# Substitutions in a nanobody designed against an archease protein

The target is an archease domain-containing protein from Euryarchaeota.

Target sequence: MSFEERDHTADILMHIRADGPAGLFADAGHALMKIMYKGTAKPLQEITITAAGPTLDHLLHVFLSDLLFESEVRNLVFCEFEFIFGEGEVTAILRGEPFNPSVHGGGAEVKGISWHGLFIKSEQDGLTCDILFDV

Starting nanobody, numbered sequentially along the chain: QVQLVESGGGLVQAGGSLRLSCAASGFTVSDYQMAWYRQAPGKQRELVAAIIPSGSPYYADFVKGRFTISRGNAKNTVYLQMNSLSVEDTAVYYCATNEITPDLRPKQYWGQGTQVTVSS

Structure prediction before any mutation:
Amino acid sequence: MSFEERDHTADILMHIRADGPAGLFADAGHALMKIMYKGTAKPLQEITITAAGPTLDHLLHVFLSDLLFESEVRNLVFCEFEFIFGEGEVTAILRGEPFNPSVHGGGAEVKGISWHGLFIKSEQDGLTCDILFDV
Amino acid sequence: QVQLVESGGGLVQAGGSLRLSCAASGFTVSDYQMAWYRQAPGKQRELVAAIIPSGSPYYADFVKGRFTISRGNAKNTVYLQMNSLSVEDTAVYYCATNEITPDLRPKQYWGQGTQVTVSS
């Protein structure tokens, strides 16, 4: 017999709670960076990205997908997130530094952000969301 | 009831300055994202500057350090100081704030706008 099933890294489910939309998106961004990278980063460079969508759920998913892409393509580790919400869009201001293997290496490869079960819930004085990261 | 009233627009020569004001009622400006947008004839409304509750400002790339957003919390007012104006800055300027509705949709509240006209 020349093949066998092997264990692989299980997908990661994160529960996010924040007082408002900007905090929720920031915590989600931090969660993604914590999965992808080890260590901490300094806010030495700034880029902006804009996500479009009709609801906070859609905006969050597009934001996280774009954050994943930009982090990998630019080789940047982000540590600060600010958000400007508009009608049907969000502009994210991202600050971070170039990836350094000796500081930031050893995280997981994230393949994507799942739409499955991604619902932001409005609770008394806050927002919650479960986010499934495909690794 | 949320209300935003812009003022301070007018006619100014290129290279000149104007200070726009946005008086807010029905909410506290320091608790919310406040923003300035502009719309020139035949163009889409575009974000100019924003200030978030922490006080951090954001500026669109075309601002190029010429504008400053600020707030006067005692007067519940947001300002846009515009310097080194050029003809390309001619537009109606709108103040906006946002909230997330119970159905989790981003919603913006807008003022009536104030006209800025820059002559060459």
């Amino acid at each position: 017999m020349s093949f066998e099933e092997r264990d692989h890294t299980a997908d990661i489910l994160m529960h996010i709670r924040a007082d408002g939309p900007a905090g929720l998106f920031a915590d989600a961004g931090h969660a993604l960076m914590k999965i992808m990278y080890k260590g901490t980063a300094k806010p030495l460079q700034e880029i902006t990205i804009t996500a479009a969508g009709p609801t906070l759920d859609h905006l969050l998913h597009v934001f996280l997908s774009d954050l994943l892409f930009e982090s990998e393509v630019r080789n940047l580790v982000f540590c600060e997130f600010e958000f400007i919400f508009g009608e049907g869009e969000v502009t994210a201001i991202l600050r971070g530094e170039p990836f350094n293997p000796s500081v930031h290496g050893g995280g997981a490869e994230v393949k994507g952000i799942s739409w499955h079960g991604l619902f932001i819930k409005s609770e008394q004085d806050g927002l919650t969301c479960d986010i499934l990261f495909d690794v | 009831q949320v209300q935003l009233v812009e003022s301070g627009g007018g006619l100014v020569q290129a290279g000149g300055s104007l200070r726009l004001s946005c008086a807010a009622s029905g909410f506290t400006v320091s608790d919310y994202q406040m923003a300035w947008y502009r719309q020139a004839p035949g163009k889409q409304r575009e974000l100019v500057a924003a200030i978030i509750p922490s006080g951090s400002p954001y500026y669109a790339d075309f601002v190029k350090g010429r504008f400053t957003i600020s707030r006067g919390n005692a007067k519940n007012t947001v300002y846009l100081q515009m310097n080194s104006l050029s003809v390309e800055d001619t537009a109606v300027y709108y103040c906006a704030t946002n909230e997330i509705t119970p159905d989790l949709r981003p919603k913006q509240y807008w003022g009536q706008g104030t006209q800025v006209t820059v002559s060459s």

All structures and binding changes here are computational predictions rather than measurements.

## Glutamine 33 to isoleucine, proline 106 to tyrosine

Is predicted binding enhanced by this double substitution in the nanobody? No, it is greatly diminished.

In the starting design, Gln33 rests against target Ile84 and Phe85 and hydrogen-bonds to the Phe85 backbone, while Pro106 meets target Thr55. The variant cannot be placed reliably. Isoleucine's side chain cannot form that bond, but either substitution could be responsible.

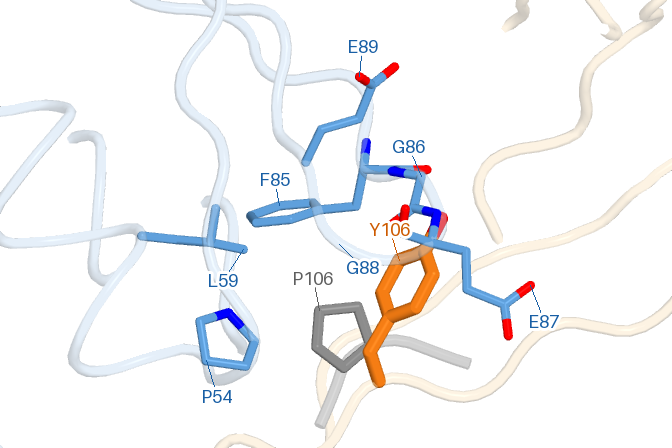
Proline 106 to tyrosine, overlaid on the earlier pose near target Pro54, Leu59 and Phe85 through Glu89, with the old side chain gray, the new orange and the target blue. Throughout, dashed lines are the polar contacts of just the one model drawn; the description keeps to bonds found in a majority of the models.

## Glutamine 108 to arginine

What does glutamine 108 to arginine do to binding? It is predicted to impair it severely.

The binder's Gln108 lies against target Gly86 and hydrogen-bonds to the Glu87 backbone. With arginine, no dependable complex emerges. A long, positive side chain may fit poorly here despite the nearby acid.

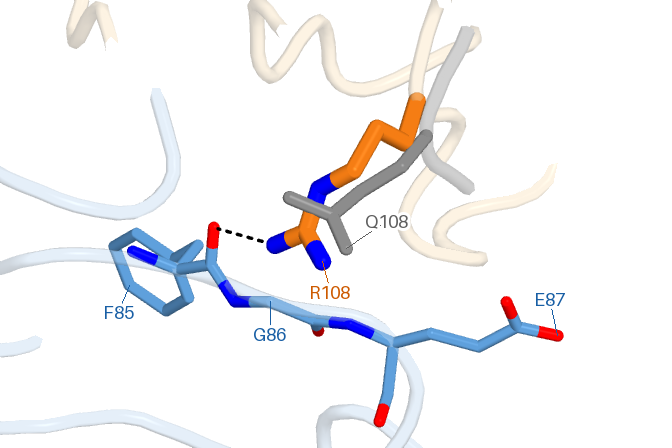
Glutamine 108 to arginine beside target Phe85, Gly86 and Glu87.

## Isoleucine 100 to phenylalanine, glutamine 108 to threonine

Should you expect this pair to leave binding intact, or change it? Expect a change for the better, making this variant the current lead.

Phe100 keeps isoleucine's contacts with target Pro21 and Leu56 and adds Phe85, suggesting that the ring fills this hydrophobic patch more fully. Thr108 touches and hydrogen-bonds to target Glu87 but gives up Gly86. Elsewhere, binder Ser54 gains a hydrogen bond to target Glu82, Leu104 reaches target Leu127, and Tyr58 loses target Ile93. Neither substitution can be credited alone.

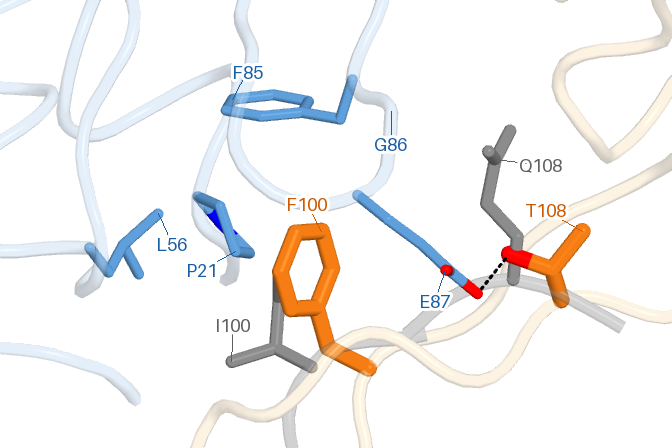
Isoleucine 100 to phenylalanine and glutamine 108 to threonine, with target Pro21, Leu56, Phe85, Gly86 and Glu87.

## Leucine 104 to glycine

Does leucine 104 to glycine enhance binding? No, modelled binding is sharply diminished.

Leu104 nestles among target Leu56, Ile120 and Leu127, whereas glycine only grazes Leu56. Binder Thr108 also loses its hydrogen bond, although Tyr58 regains target Ile93. Removing a hydrophobic anchor is the likely cost.

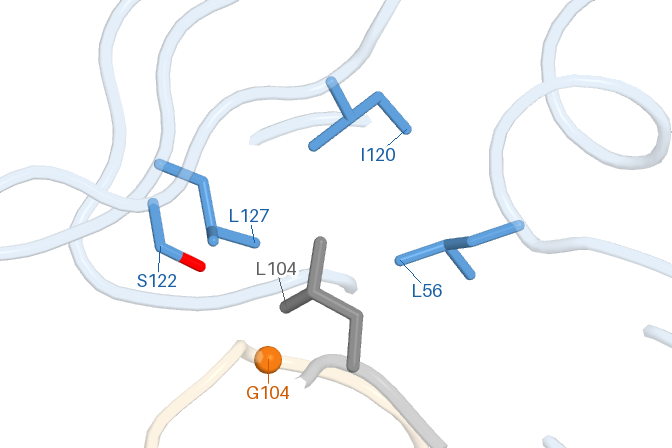
Leucine 104 to glycine near target Leu56, Ile120, Ser122 and Leu127.

## Tyrosine 58 to tryptophan, phenylalanine 100 to serine

How do these two substitutions affect binding? They are predicted to impair it greatly.

In the current lead, Tyr58 covers target Thr48, Ile84 and Thr91, and Phe100 meets target Pro21, Leu56 and Phe85. The variant's position on the target is uncertain. Small, polar serine may leave the hydrophobic patch uncovered, and tryptophan may crowd the target's strands, but their effects cannot be separated.

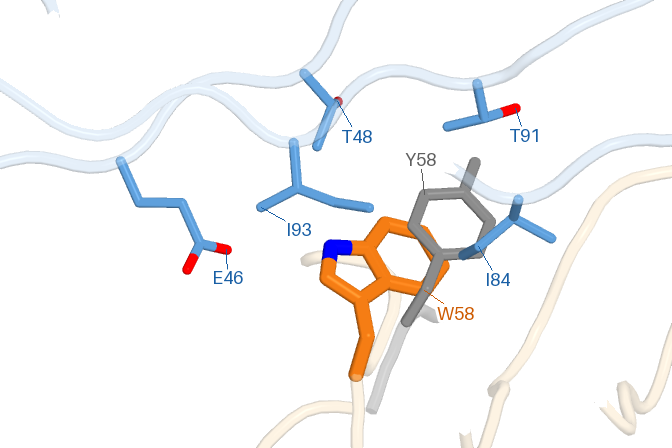
Tyrosine 58 to tryptophan beside target Thr48, Ile84, Thr91 and Ile93.

## Serine 56 to tyrosine, threonine 108 to lysine

Is binding expected to stay intact with this pair, or change? It changes much for the worse in the prediction.

Binder Ser56 and Thr108 hydrogen-bond to target Glu82 and Glu87, respectively, while the variant finds no convincing fit. Tyrosine may be too bulky, and lysine repeats the long positive side chain of arginine at 108. Either could be the cause.

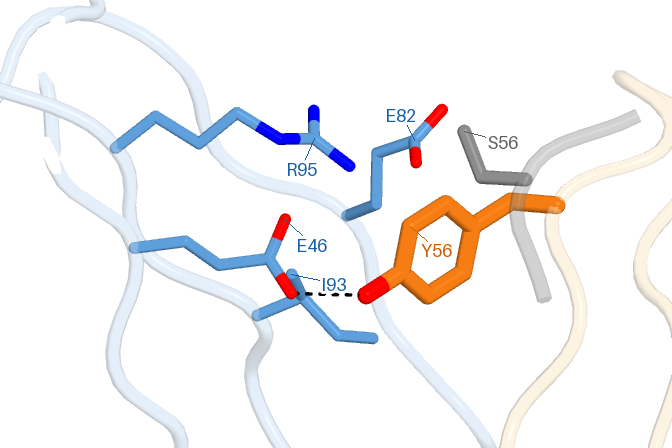
Serine 56 to tyrosine near target Glu46, Glu82, Ile93 and Arg95.

## Proline 102 to leucine

Is binding enhanced by the proline 102 to leucine variant? No, computed binding is diminished.

Both residues merely brush target Ser122. Elsewhere, binder Ser54 and Thr108 lose their hydrogen bonds, while Tyr58 regains target Ile93. The local contact does not explain the result; proline's rigid ring may help shape the binder's CDR3 loop.

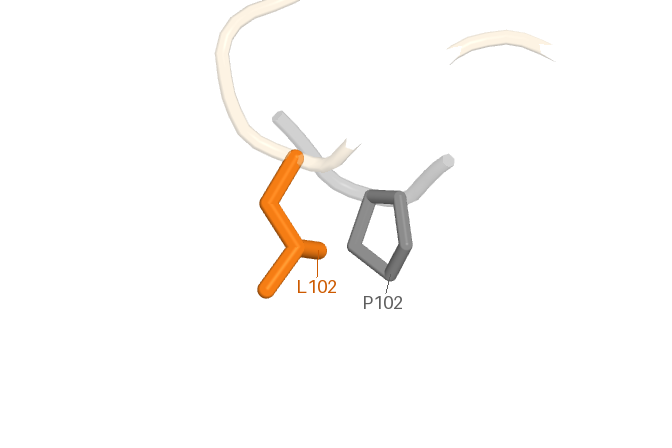
Proline 102 to leucine, with no target residue close enough to draw.

## Proline 102 to glycine

What does proline 102 to glycine do to binding? It impairs predicted binding.

Glycine, like proline, only skims target Ser122. Binder Thr108 again loses its hydrogen bond, and Tyr58 picks up target Ile93. That a larger and a smaller residue both fall short suggests backbone restraint matters more here than size.

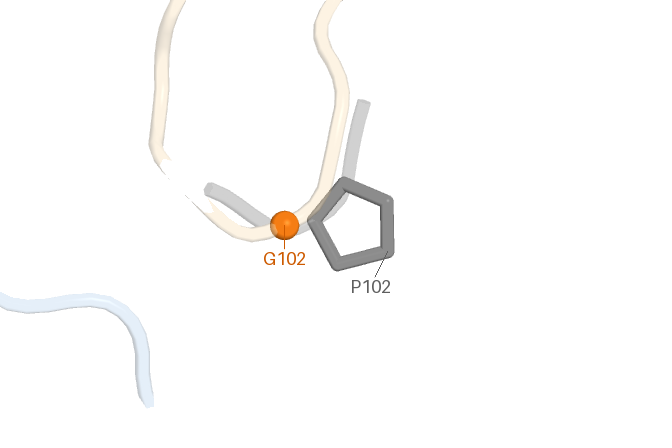
Proline 102 to glycine, with no target residue within drawing range.

## Isoleucine 52 to leucine

Should you expect isoleucine 52 to leucine to preserve binding, or change it? Expect a change for the better, so Leu52 joins Phe100 and Thr108 in the current lead.

Ile52 touches target Glu82, while leucine reaches both Glu82 and Ile84. The two side chains are the same size, but leucine branches farther from the backbone, which probably lets it fit this strand more closely.

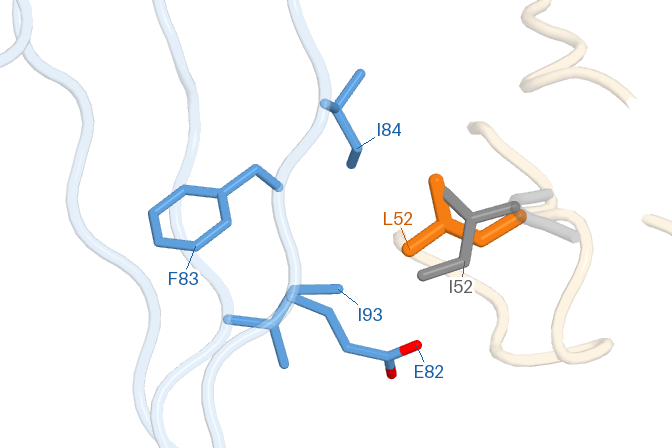
Isoleucine 52 to leucine beside target Glu82, Phe83, Ile84 and Ile93.

## Leucine 52 to isoleucine, proline 102 to glutamate

Is binding enhanced by this combination? No, it is predicted to be diminished.

Restoring Ile52 keeps target Glu82 but surrenders Ile84. Glu102, like proline, has only a glancing contact with target Ser122. Undoing the previous gain could account for the decline, so glutamate's own effect is unclear.

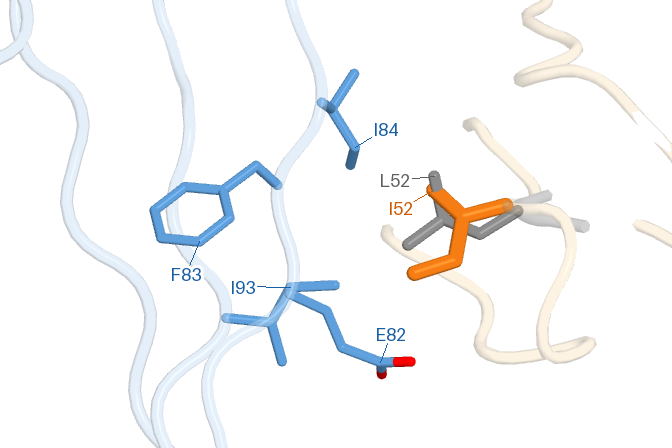
Leucine 52 to isoleucine beside target Glu82, Phe83, Ile84 and Ile93.

## Tyrosine 58 to phenylalanine

How does tyrosine 58 to phenylalanine affect binding? It impairs modelled binding.

The ring still covers target Thr48, Ile84 and Thr91 and even adds Ile93, but binder Leu52 loses target Ile84. Tyrosine's hydroxyl shows no hydrogen bond to the target, so it may help indirectly, by positioning the ring and its neighbours. An added contact need not be an improvement.

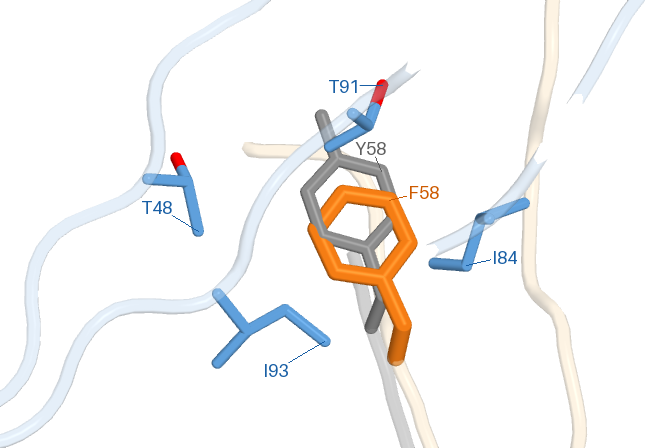
Tyrosine 58 to phenylalanine with target Thr48, Ile84, Thr91 and Ile93.

## Tyrosine 58 to glycine

Would tyrosine 58 to glycine leave predicted binding intact, or change it? It changes it, much for the worse.

Glycine has no side chain to replace the ring lying across target Thr48, Ile84 and Thr91, and the variant has no trustworthy placement. That ring appears to be a major support of the interface.

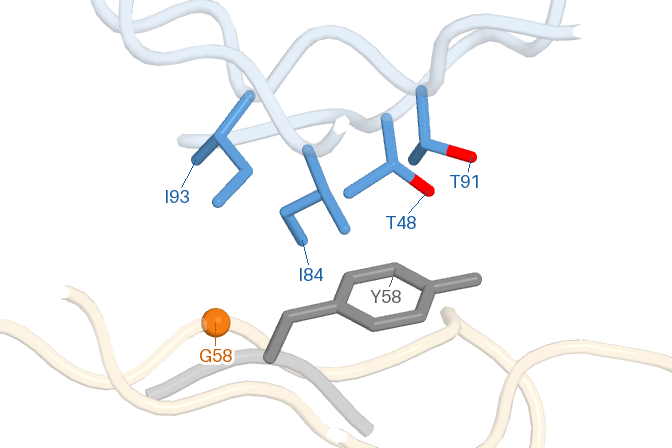
Tyrosine 58 to glycine with target Thr48, Ile84, Thr91 and Ile93.

## Tyrosine 58 to arginine

Does tyrosine 58 to arginine enhance binding? No, computed binding is greatly diminished.

Arginine's contacts cannot be read, because the complex is too uncertain. A flexible, charged side chain is probably a poor replacement for a flat ring on the uncharged surface of target Thr48, Ile84 and Thr91.

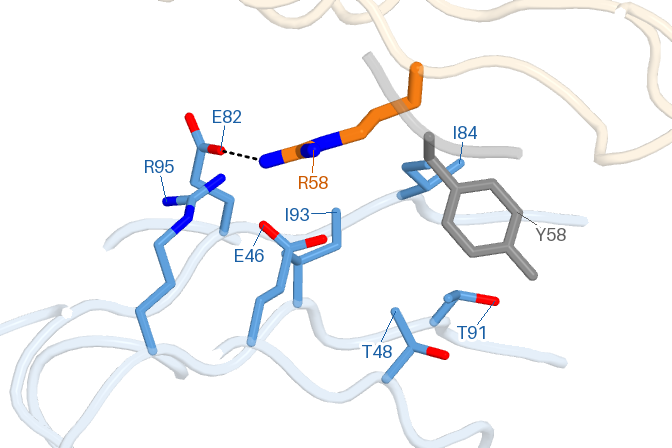
Tyrosine 58 to arginine near target Glu46, Thr48, Glu82, Ile84, Thr91, Ile93 and Arg95.

## Threonine 108 to methionine

What does threonine 108 to methionine do to binding? It enhances predicted binding, and Met108 is carried forward.

In the lead containing Leu52, Thr108 no longer holds a consistent contact with the target. Methionine lies along target Gly86 and Glu87. Its flexible, uncharged side chain plausibly supplies reach without the positive charge of arginine or lysine.

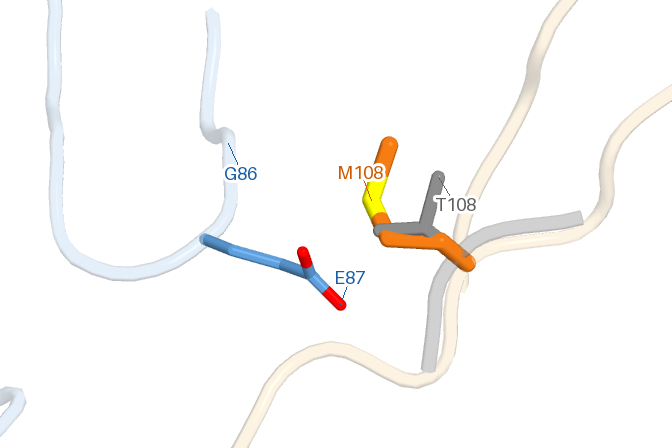
Threonine 108 to methionine beside target Gly86 and Glu87.

## Alanine 50 to aspartate, leucine 52 to asparagine

Should you expect these substitutions to leave binding intact, or change it? Expect a large change for the worse.

Binder Ala50 and Leu52 both sit against target Ile84, and Leu52 also meets target Glu82. The variant settles into no reliable arrangement. Polar groups probably suit Ile84 poorly, and aspartate may be repelled by Glu82, though neither substitution is tested alone.

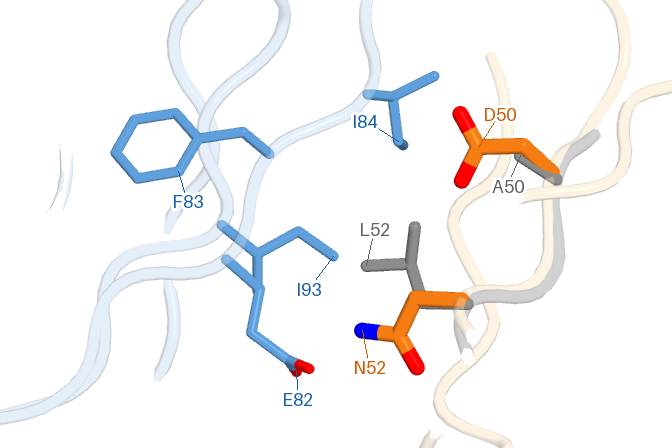
Alanine 50 to aspartate and leucine 52 to asparagine, overlaid on the earlier pose with target Glu82, Phe83, Ile84 and Ile93.

## Alanine 50 to tryptophan, leucine 52 to valine

Is binding enhanced by this double variant? No, modelled binding is severely diminished.

The variant cannot be positioned with confidence. Since the binder's small Ala50 already reaches target Ile84, tryptophan may have no room, while valine may fall short of leucine's contacts with target Glu82 and Ile84. Both could contribute.

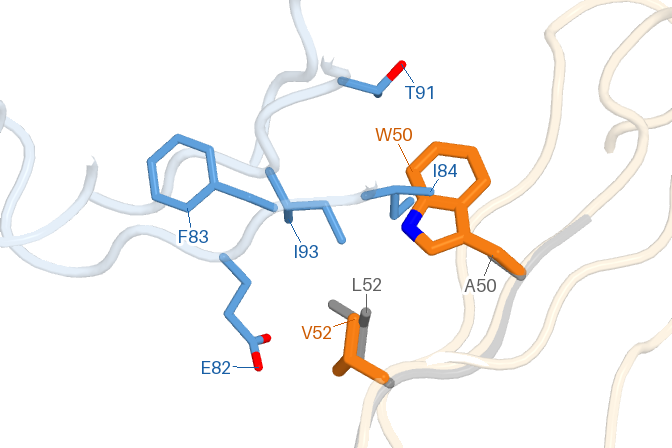
Alanine 50 to tryptophan and leucine 52 to valine, overlaid on the earlier pose with target Glu82, Phe83, Ile84, Thr91 and Ile93.

## Alanine 50 to tyrosine, phenylalanine 100 to leucine

What does this pairing do to binding? It is predicted to impair it greatly.

No dependable complex emerges. Tyrosine may collide with target Ile84 where alanine fits, and leucine may cover target Pro21, Leu56 and Phe85 less fully than phenylalanine. The loss cannot be assigned to either alone.

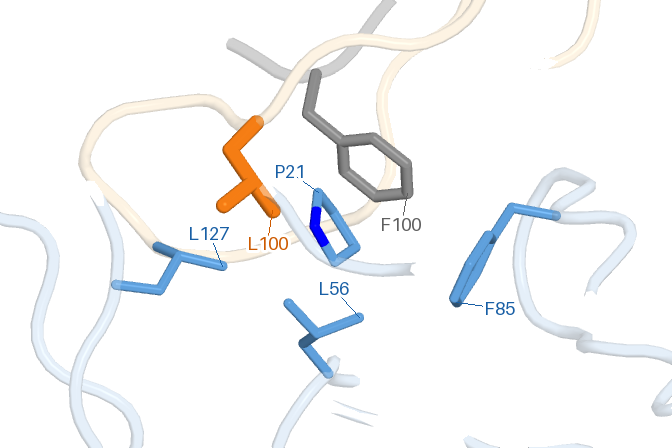
Phenylalanine 100 to leucine near target Pro21, Leu56, Phe85 and Leu127.

## The best design in the series

The best variant carries isoleucine 52 to leucine, isoleucine 100 to phenylalanine and, by way of threonine, glutamine 108 to methionine. Its interface is confidently modelled, and its predicted binding is far better than the starting design's.

Final sequence: QVQLVESGGGLVQAGGSLRLSCAASGFTVSDYQMAWYRQAPGKQRELVAAILPSGSPYYADFVKGRFTISRGNAKNTVYLQMNSLSVEDTAVYYCATNEFTPDLRPKMYWGQGTQVTVSS

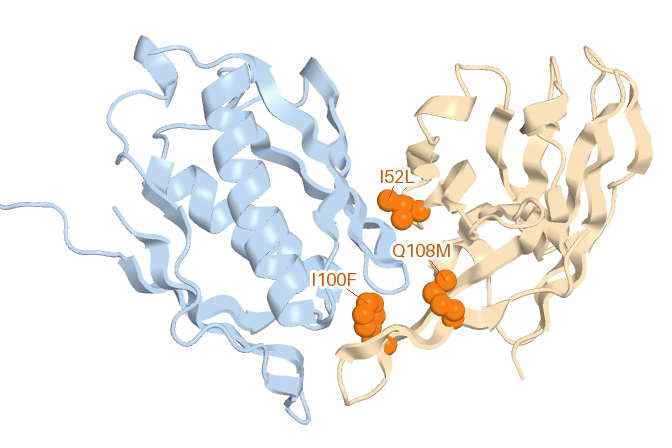
The whole final complex, with the target pale blue, the binder pale orange and side chains that differ from the start as orange spheres.

## What this target wants from a binder

The predictions favor close packing in two areas. Around target Ile84, they favor a small Ala50, leucine over isoleucine at 52, and tyrosine at 58, where even phenylalanine falls short. On the hydrophobic surface around target Leu56, they favor an aromatic Phe100 reaching target Pro21 and Phe85, and an aliphatic Leu104 reaching target Ile120 and Leu127. The binder's uncharged Met108 adds contact along target Gly86 and Glu87.

Polar side chains complete the modelled interface. Binder Gln33 and Asn98 hydrogen-bond to the backbone of target Phe85, Ser54 and Ser56 to target Glu82, and Ser56 also to target Arg95.

In the binder, the predictions argue against removing the side chains at 58 or 104, placing positive charge at 58 or 108, and replacing Pro102, slight as its contact is. Bulky or charged residues at 50 and polar residues at 52 or 100 also look unfavorable, although that evidence comes only from paired substitutions.